# Varying a nanobody against a PTS IIB subunit

A surface that mixes leucines with lysines poses an awkward chemical problem: a binder has to cover hydrocarbon while leaving charged groups either solvated or paired. This site on the lactose/cellobiose-specific IIB subunit of a phosphotransferase system (PTS) is such a surface. The structures here are predictions, and every change in binding is computed from them rather than measured.

Target sequence: MKKIYLFCSAGMSTSLVAARMQAAADAHKLPLDIQAFPIASMDTTVAETNPDMILLGPQVKFKFDETKDKYADQGIPVSVIDAKDYGNVDAERILKRALLDLKESRGK

Starting nanobody: QLQLVESGGGLVQAGGSMRLSCAASGTIGDYIAGWHRQAPGKQRELVAKILYFLITYDDSVKGRFTISRDNTKNTVYLQMNSLKVEDTAVYYCAAYDFFGGPQEYWGQGTQVTVSS

A model of the two together, with the target as the first chain:
Amino acid sequence: MKKIYLFCSAGMSTSLVAARMQAAADAHKLPLDIQAFPIASMDTTVAETNPDMILLGPQVKFKFDETKDKYADQGIPVSVIDAKDYGNVDAERILKRALLDLKESRGK
Amino acid sequence: QLQLVESGGGLVQAGGSMRLSCAASGTIGDYIAGWHRQAPGKQRELVAKILYFLITYDDSVKGRFTISRDNTKNTVYLQMNSLKVEDTAVYYCAAYDFFGGPQEYWGQGTQVTVSS
Repeated sequence: MKKIYLFCSAGMSTSLVAARMQAAADAHKLPLDIQAFPIASMDTTVAETNPDMILLGPQVKFKFDETKDKYADQGIPVSVIDAKDYGNVDAERILKRALLDLKESRGK
Repeated sequence: QLQLVESGGGLVQAGGSMRLSCAASGTIGDYIAGWHRQAPGKQRELVAKILYFLITYDDSVKGRFTISRDNTKNTVYLQMNSLKVEDTAVYYCAAYDFFGGPQEYWGQGTQVTVSS
């Protein structure tokens, strides 16, 4: 089971994106756990759960470099959700992009 | 149109091992590839799926079966160990173009018979 965790400042919209991404993963029987959390809880959540990937919502895009640097030593890839896909709640496109980024970080 | 051809099935005694191969007519490295099986009188059920490093097994085969693929040969494998009589079924290879479209491709199937 691979953990793909989303972090943003706006909880309800990000939770909807995560739930639809989880539904898409389940429809394809992919072994993914996809959840959304407030950006303010990131340090605690990452320490407790050790996710395989961090997705930042577009509203917190400015935190990308800081977040990537913070978790580089742990080998946790960080990506920013495309603002258009987020606004359209295009969970399948978000999931596909996330899986491509995760593949690239693992060298496959 | 992508074609899938299974091979490697046959008769094997319980406790034995067998490897199934699925040769694809084209590139399937970014496809969700998998194996399903259908026993007499039962519905077709998932055995294993693979996308990159993401692998799913049915609980009944965990620890006994291993799915893998060789993208240079466009081939998907199912290594079946510690075979049981209840593993007797027609095994189907399947591939789904997750990134390109909705088309799902199926092979014709290969019979696996496990004797006691």

Numbering runs sequentially along each chain, without an antibody scheme. The target presents helical residues (His28 and a face from Glu92 to Arg106), a loop (Lys29 to Pro31) and strand residues (Lys2 and Leu32). The binder meets them mainly through its complementarity-determining regions, CDR1 to CDR3. Each variant is compared with the parent sequence, meaning the best design so far.

## p.Lys49Phe + p.Tyr52Met

This pair is predicted to be unfavorable for binding. In CDR2, Lys49 hydrogen-bonds to the backbone of target His28, whereas phenylalanine, lacking a side-chain donor, rests against target Lys29 and Leu30. Met52 keeps the contact with target Lys103 and adds Leu99, while binder Phe98 loses target Leu95. The new packing may not repay those losses.

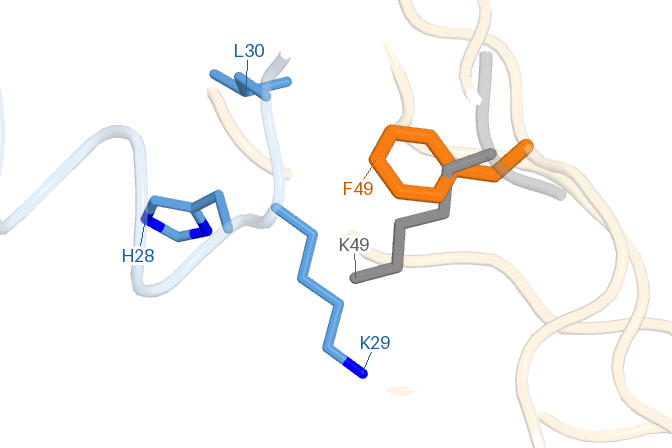
Binder p.Lys49Phe, with the old side chain gray, the new one orange, and target His28, Lys29 and Leu30 blue. These views use one predicted model apiece and draw its polar contacts as dashes; the text goes by what most predictions agree on, which may be fewer bonds.

## p.Leu54Gly

This mutation yields a much looser predicted binder. Leu54 in CDR2 nestles against target Lys2, Pro31 and Leu32, where loop meets strand. With glycine, no reliable complex emerges, plausibly because the side chain filling that space is gone.

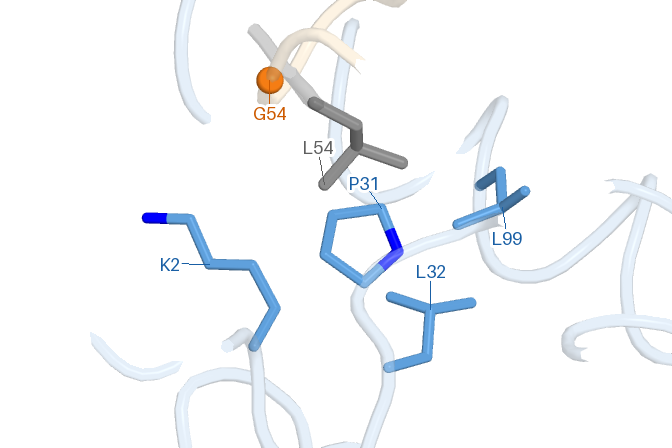
Binder p.Leu54Gly beside target Lys2, Pro31, Leu32 and Leu99.

## p.Ile55Pro + p.Phe98Tyr

Together, these mutations severely impair modelled binding. Binder Ile55 only grazes target Pro31, but Phe98 in CDR3 lies against target His28, Leu95, Lys96 and Leu99, with a backbone hydrogen bond to Lys96. The variant cannot be placed confidently. Proline may distort CDR2, or the added hydroxyl may be costly to bury.

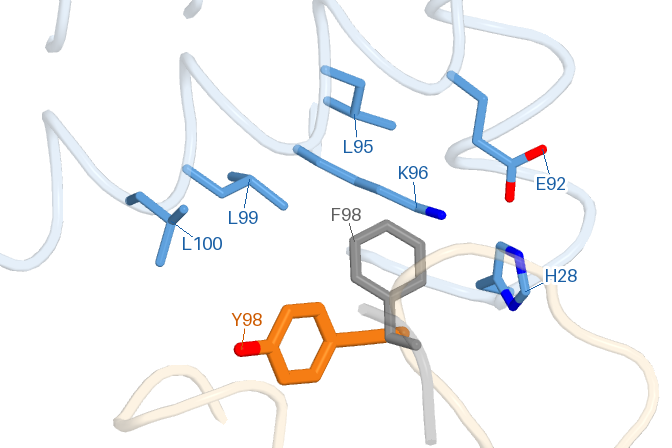
Binder p.Phe98Tyr overlaid on the parent pose, near target His28, Leu95, Lys96 and Leu99.

## p.Leu54Tyr

The computed consequence for complex formation is a large loss. Leucine's fit against target Lys2, Pro31 and Leu32 gives way to an uncertain binding arrangement. Since glycine also fares badly, this spot seems to need a side chain of particular size and shape.

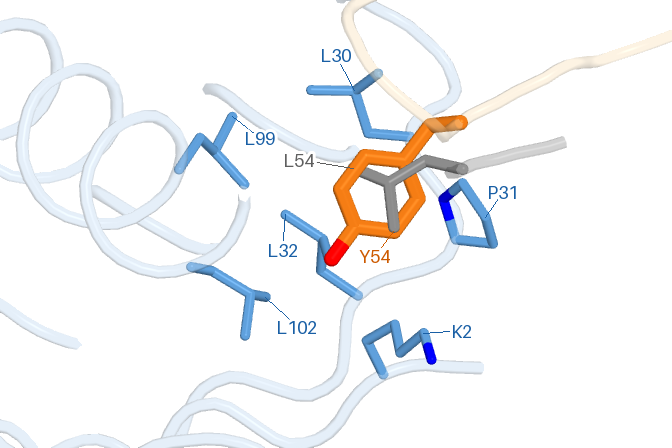
Binder p.Leu54Tyr among target residues including Lys2, Pro31 and Leu32.

## p.Tyr52Arg + p.Phe98Met

This combination is expected to be strongly unfavorable for binding. It removes the binder rings that meet target Lys103 and the patch around Lys96, and no dependable pose results. Arginine may be repelled by the lysine-rich helix, and flexible methionine may substitute poorly for a flat ring.

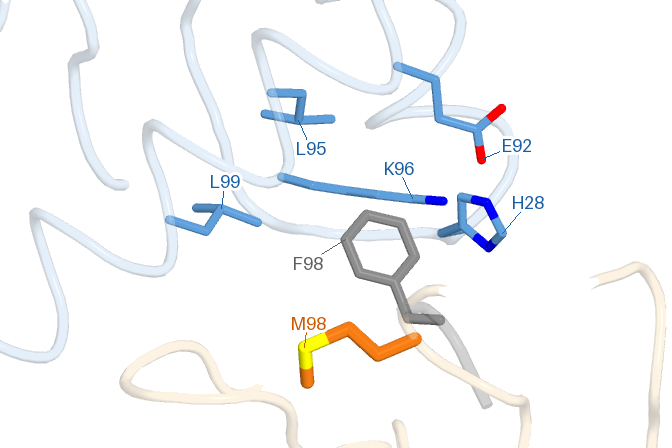
Binder p.Phe98Met overlaid on the parent pose, near target His28, Leu95, Lys96 and Leu99.

## p.Thr56Tyr

This mutation yields a tighter predicted binder. Thr56 in CDR2 hydrogen-bonds to the backbone of target Lys29, while tyrosine packs against that residue instead. Lysine's hydrocarbon stem is a good partner for a ring, which may explain the gain even though binder Phe98 loses target Leu95. Tyr56 joins the parent sequence.

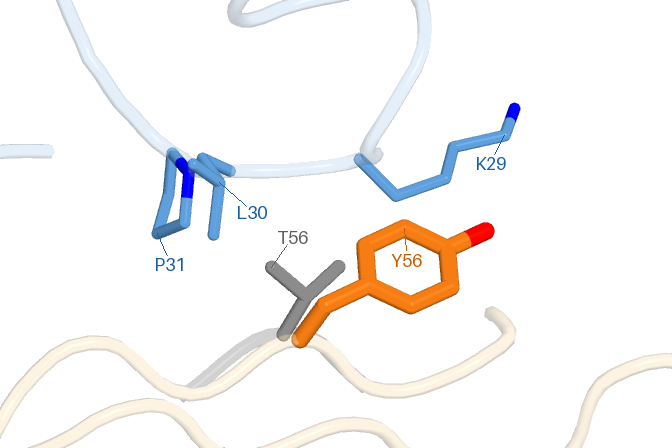
Binder p.Thr56Tyr beside target Lys29, Leu30 and Pro31.

## p.Ile32Tyr + p.Leu54Phe

Introduced together, these mutations greatly impair computed binding. In the parent sequence, Ile32 of CDR1 touches target His28, and binder Leu54 meets target Lys2, Pro31 and Leu32. With rings at both positions, the complex has no trustworthy pose. Crowding at position 54 would agree with the tyrosine result there.

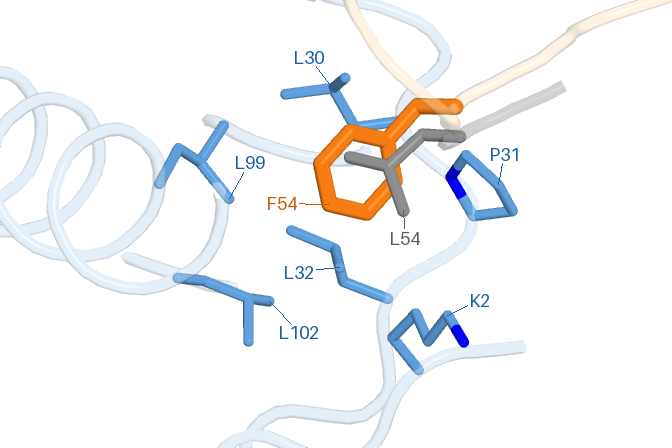
Binder p.Leu54Phe among target residues including Lys2, Pro31 and Leu32.

## p.Tyr56Val

The predicted effect on complex formation is a loss. Valine contacts target Pro31 instead of Lys29. Elsewhere, binder Lys49, Tyr52 and Phe98 pick up target Lys29, Leu99 and Leu95, respectively. These additions apparently do not replace a ring lying along the lysine, so a longer contact list need not mean a better design.

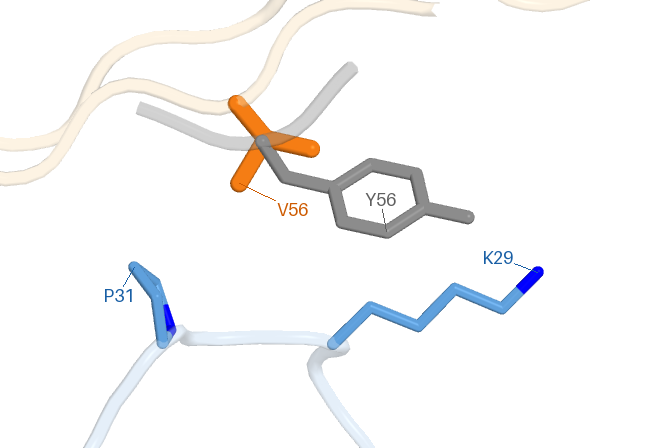
Binder p.Tyr56Val beside target Lys29 and Pro31.

## p.Leu54Ile + p.Tyr96Trp

This pair is modelled as unfavorable for binding. Binder Ile54, branching closer to the backbone than leucine, keeps target Pro31 and Leu32 but loses Lys2. In CDR3, Tyr96 packs against target His28, which tryptophan only brushes. Binder Tyr56 also loses target Lys29. Similar chemistry evidently does not guarantee a similar fit.

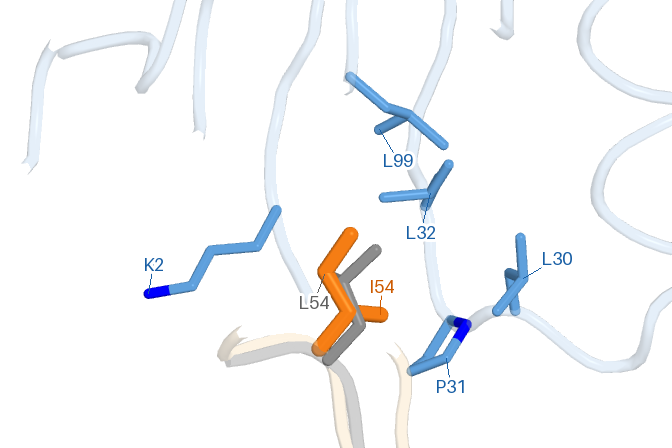
Binder p.Leu54Ile among target residues including Lys2, Pro31 and Leu32.

## p.Ile32His + p.Phe98Leu

These mutations yield a looser predicted binder. Binder His32 retains target His28 and adds Leu30. Leu98, however, only skims target His28 and Lys96, giving up phenylalanine's packing there and on Leu99, along with the backbone hydrogen bond. That loss is the likelier cause, although neither mutation is tested alone.

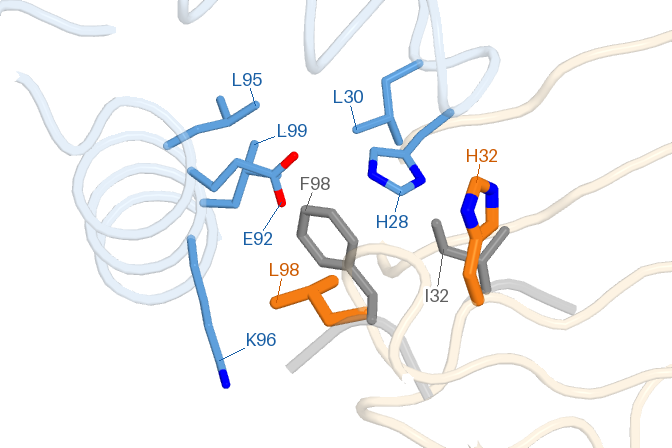
Binder p.Ile32His + p.Phe98Leu near target His28, Leu30, Lys96 and Leu99.

## p.Ile32Met + p.Tyr96Val

In this binder, the pair sharply impairs modelled binding. Met32 preserves isoleucine's contact with target His28, but Val96 loses tyrosine's and finds no stable partner. Valine is probably too short to reach the histidine ring.

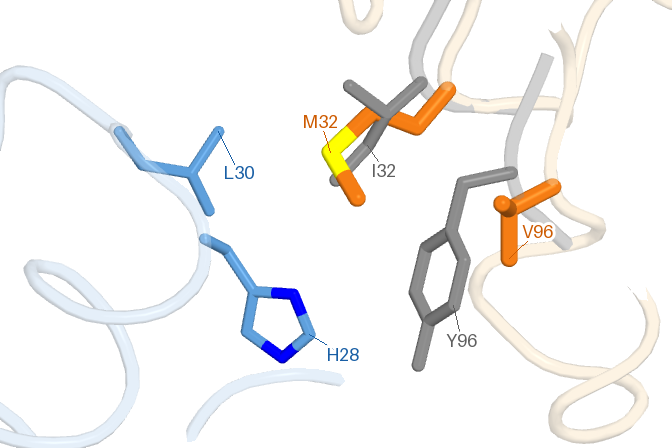
Binder p.Ile32Met + p.Tyr96Val beside target His28 and Leu30.

## p.Gly29Asp + p.Gly101Asp

The computed consequence for complex formation is a gain. Neither binder position, 29 in CDR1 or 101 in CDR3, touches the target consistently before or after, so contacts do not explain it. Long-range attraction to the basic site or reduced loop flexibility might contribute. Both aspartates join the parent sequence.

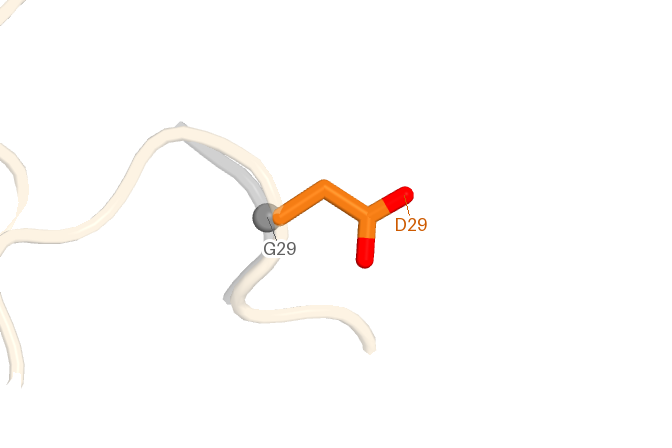
Binder p.Gly29Asp, with no target residue close enough to draw.

## p.Tyr96Ala + p.Phe98Trp

This combination is predicted to be highly unfavorable for binding. In the current parent sequence, Tyr96 both packs against and hydrogen-bonds to target His28, and alanine does neither. Trp98 keeps phenylalanine's contacts and adds target Leu30 and Leu95, while binder Leu54 gains target Leu99. The missing tyrosine seems to outweigh this extra packing.

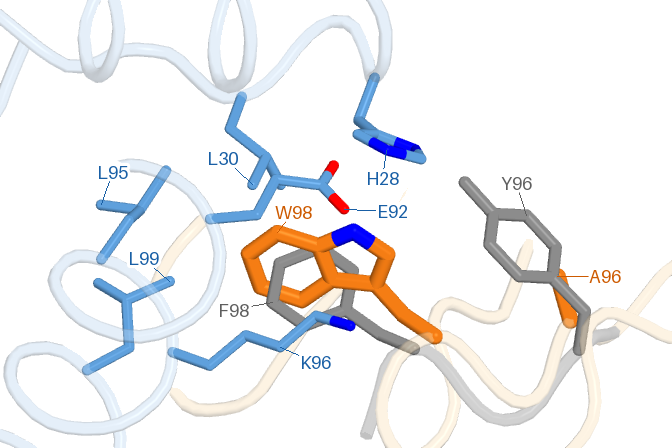
Binder p.Tyr96Ala + p.Phe98Trp near target His28, Leu30, Leu95, Lys96 and Leu99.

## p.Tyr96Thr

This mutation yields a far looser predicted binder. The ring that meets target His28 is gone, and no convincing complex is found. Here position 96 changes alone, and the result suggests that a hydroxyl on a short side chain cannot replace tyrosine's reach and flat surface.

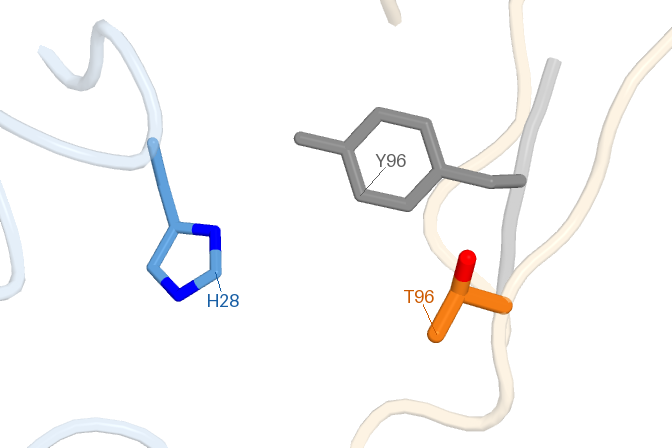
Binder p.Tyr96Thr beside target His28.

## p.Tyr56Val + p.Tyr96Val

Together, the valines severely impair expected binding. Val56 shifts from target Lys29 to Pro31, and Val96 loses target His28. Binder Asp30 also loses its salt bridge to target Lys103, and Phe98 its packing and hydrogen bond with target Lys96. New contacts, from binder Tyr52 to target Leu99 and Leu100 and from binder Phe53 to target Lys103, apparently cannot compensate.

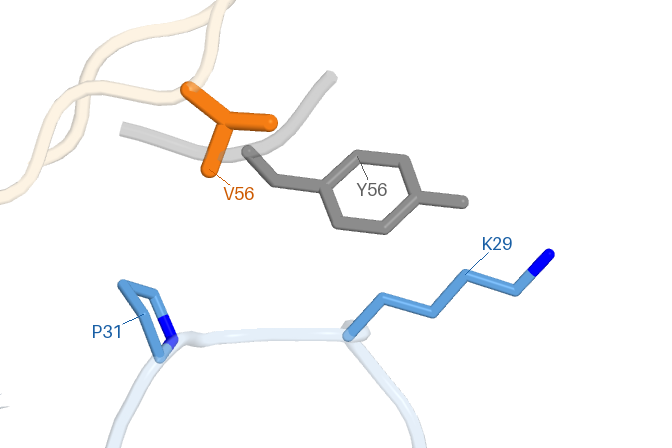
Binder p.Tyr56Val with target Lys29 and Pro31.

## p.Tyr52Trp + p.Tyr56Trp

The modelled effect on complex formation is a gain. Trp52 extends beyond target Lys103 to Leu99 and Leu100, while Trp56 stays on target Lys29. Binder Phe53 gains target Lys103, binder Phe99 takes over target Leu99 from Phe98, and binder Lys49 loses its hydrogen bond to target His28. Broader coverage of the helix is a plausible cause, though the mutations are not separated. Both are carried forward.

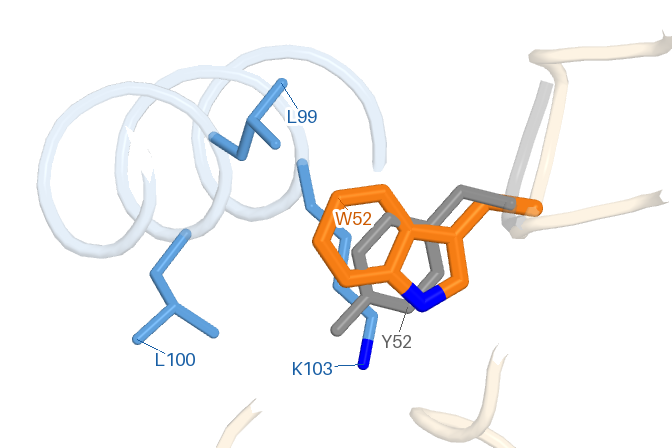
Binder p.Tyr52Trp beside target Leu99, Leu100 and Lys103.

## p.Ile55Thr + p.Trp56Gly

This pair is computed to be very unfavorable for binding. Binder position 55 makes only glancing contact with target Pro31 either way. Gly56 gives up the packing on target Lys29 and scarcely reaches Pro31. Although binder Ile32 gains target Leu30, removing the ring probably dominates.

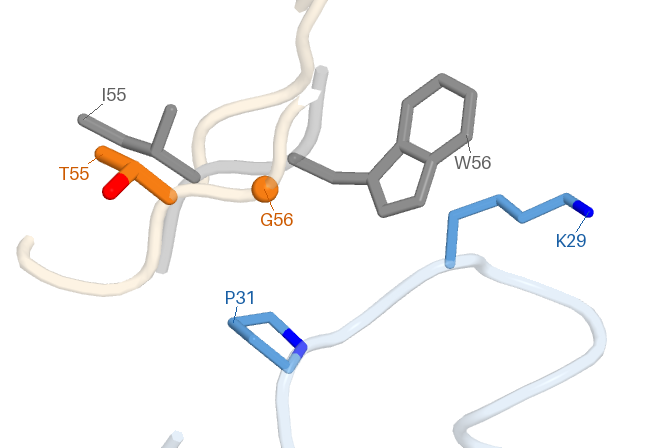
Binder p.Ile55Thr + p.Trp56Gly beside target Lys29 and Pro31.

## p.Phe53Met

This mutation yields a looser predicted binder. Phe53 in CDR2 sits against target Lys2, Leu102, Lys103 and Arg106, whereas methionine contacts only Lys108. A rigid ring appears better suited to lying among a leucine and long basic side chains.

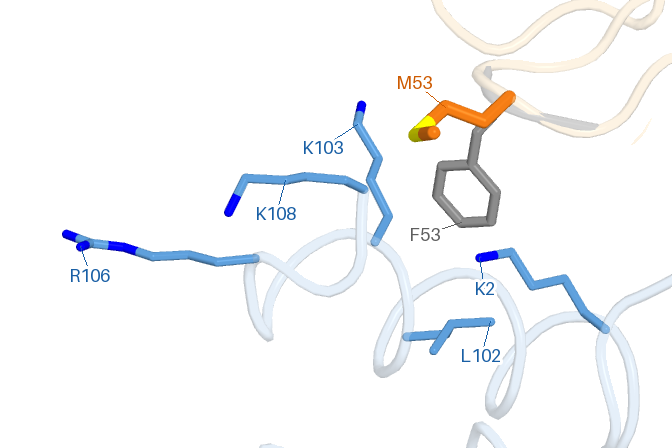
Binder p.Phe53Met with target Lys2, Leu102, Lys103, Arg106 and Lys108.

## What this target wants from a binder

The best design overall carries p.Gly29Asp + p.Tyr52Trp + p.Thr56Trp + p.Gly101Asp relative to the start. It is predicted to bind far better, with a confidently modelled interface.

Final sequence: QLQLVESGGGLVQAGGSMRLSCAASGTIDDYIAGWHRQAPGKQRELVAKILWFLIWYDDSVKGRFTISRDNTKNTVYLQMNSLKVEDTAVYYCAAYDFFGDPQEYWGQGTQVTVSS

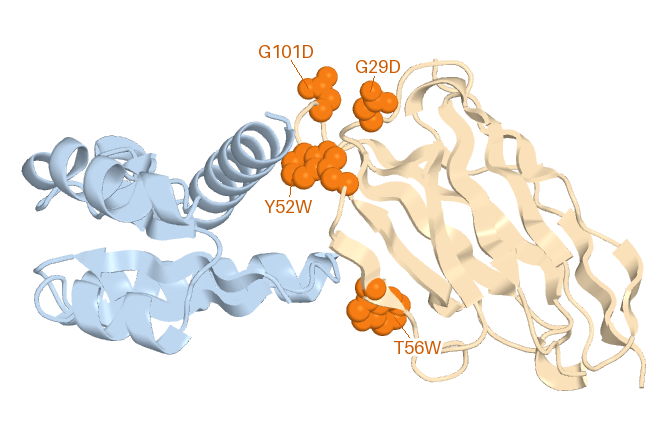
The whole final complex, with the target pale blue, the binder pale orange and side chains that differ from the start as orange spheres.

The predictions favor aromatic rings laid over the target's leucines and lysine stems. In CDR2, that means Trp52 across target Leu99, Leu100 and Lys103, Phe53 beside target Leu102 and Arg106, and tyrosine or tryptophan at position 56 against target Lys29. In CDR3, Tyr96 meets target His28, while Phe98 and Phe99 cover the helix around target Lys96. Support for these two phenylalanines is less direct, since Phe98 changes only alongside other mutations and Phe99 is never varied.

Binder position 54 favors leucine over every alternative tried. Acidic residues also appear welcome: binder Asp30 pairs with target Lys103, and Asp29 and Asp101 together improve predicted binding without steady contact.

The predictions argue against small side chains at binder positions 56 and 96, glycine or a ring at 54, and giving up the ring at 53 or, less certainly, 98. They favor adding coverage while these anchoring contacts stay in place.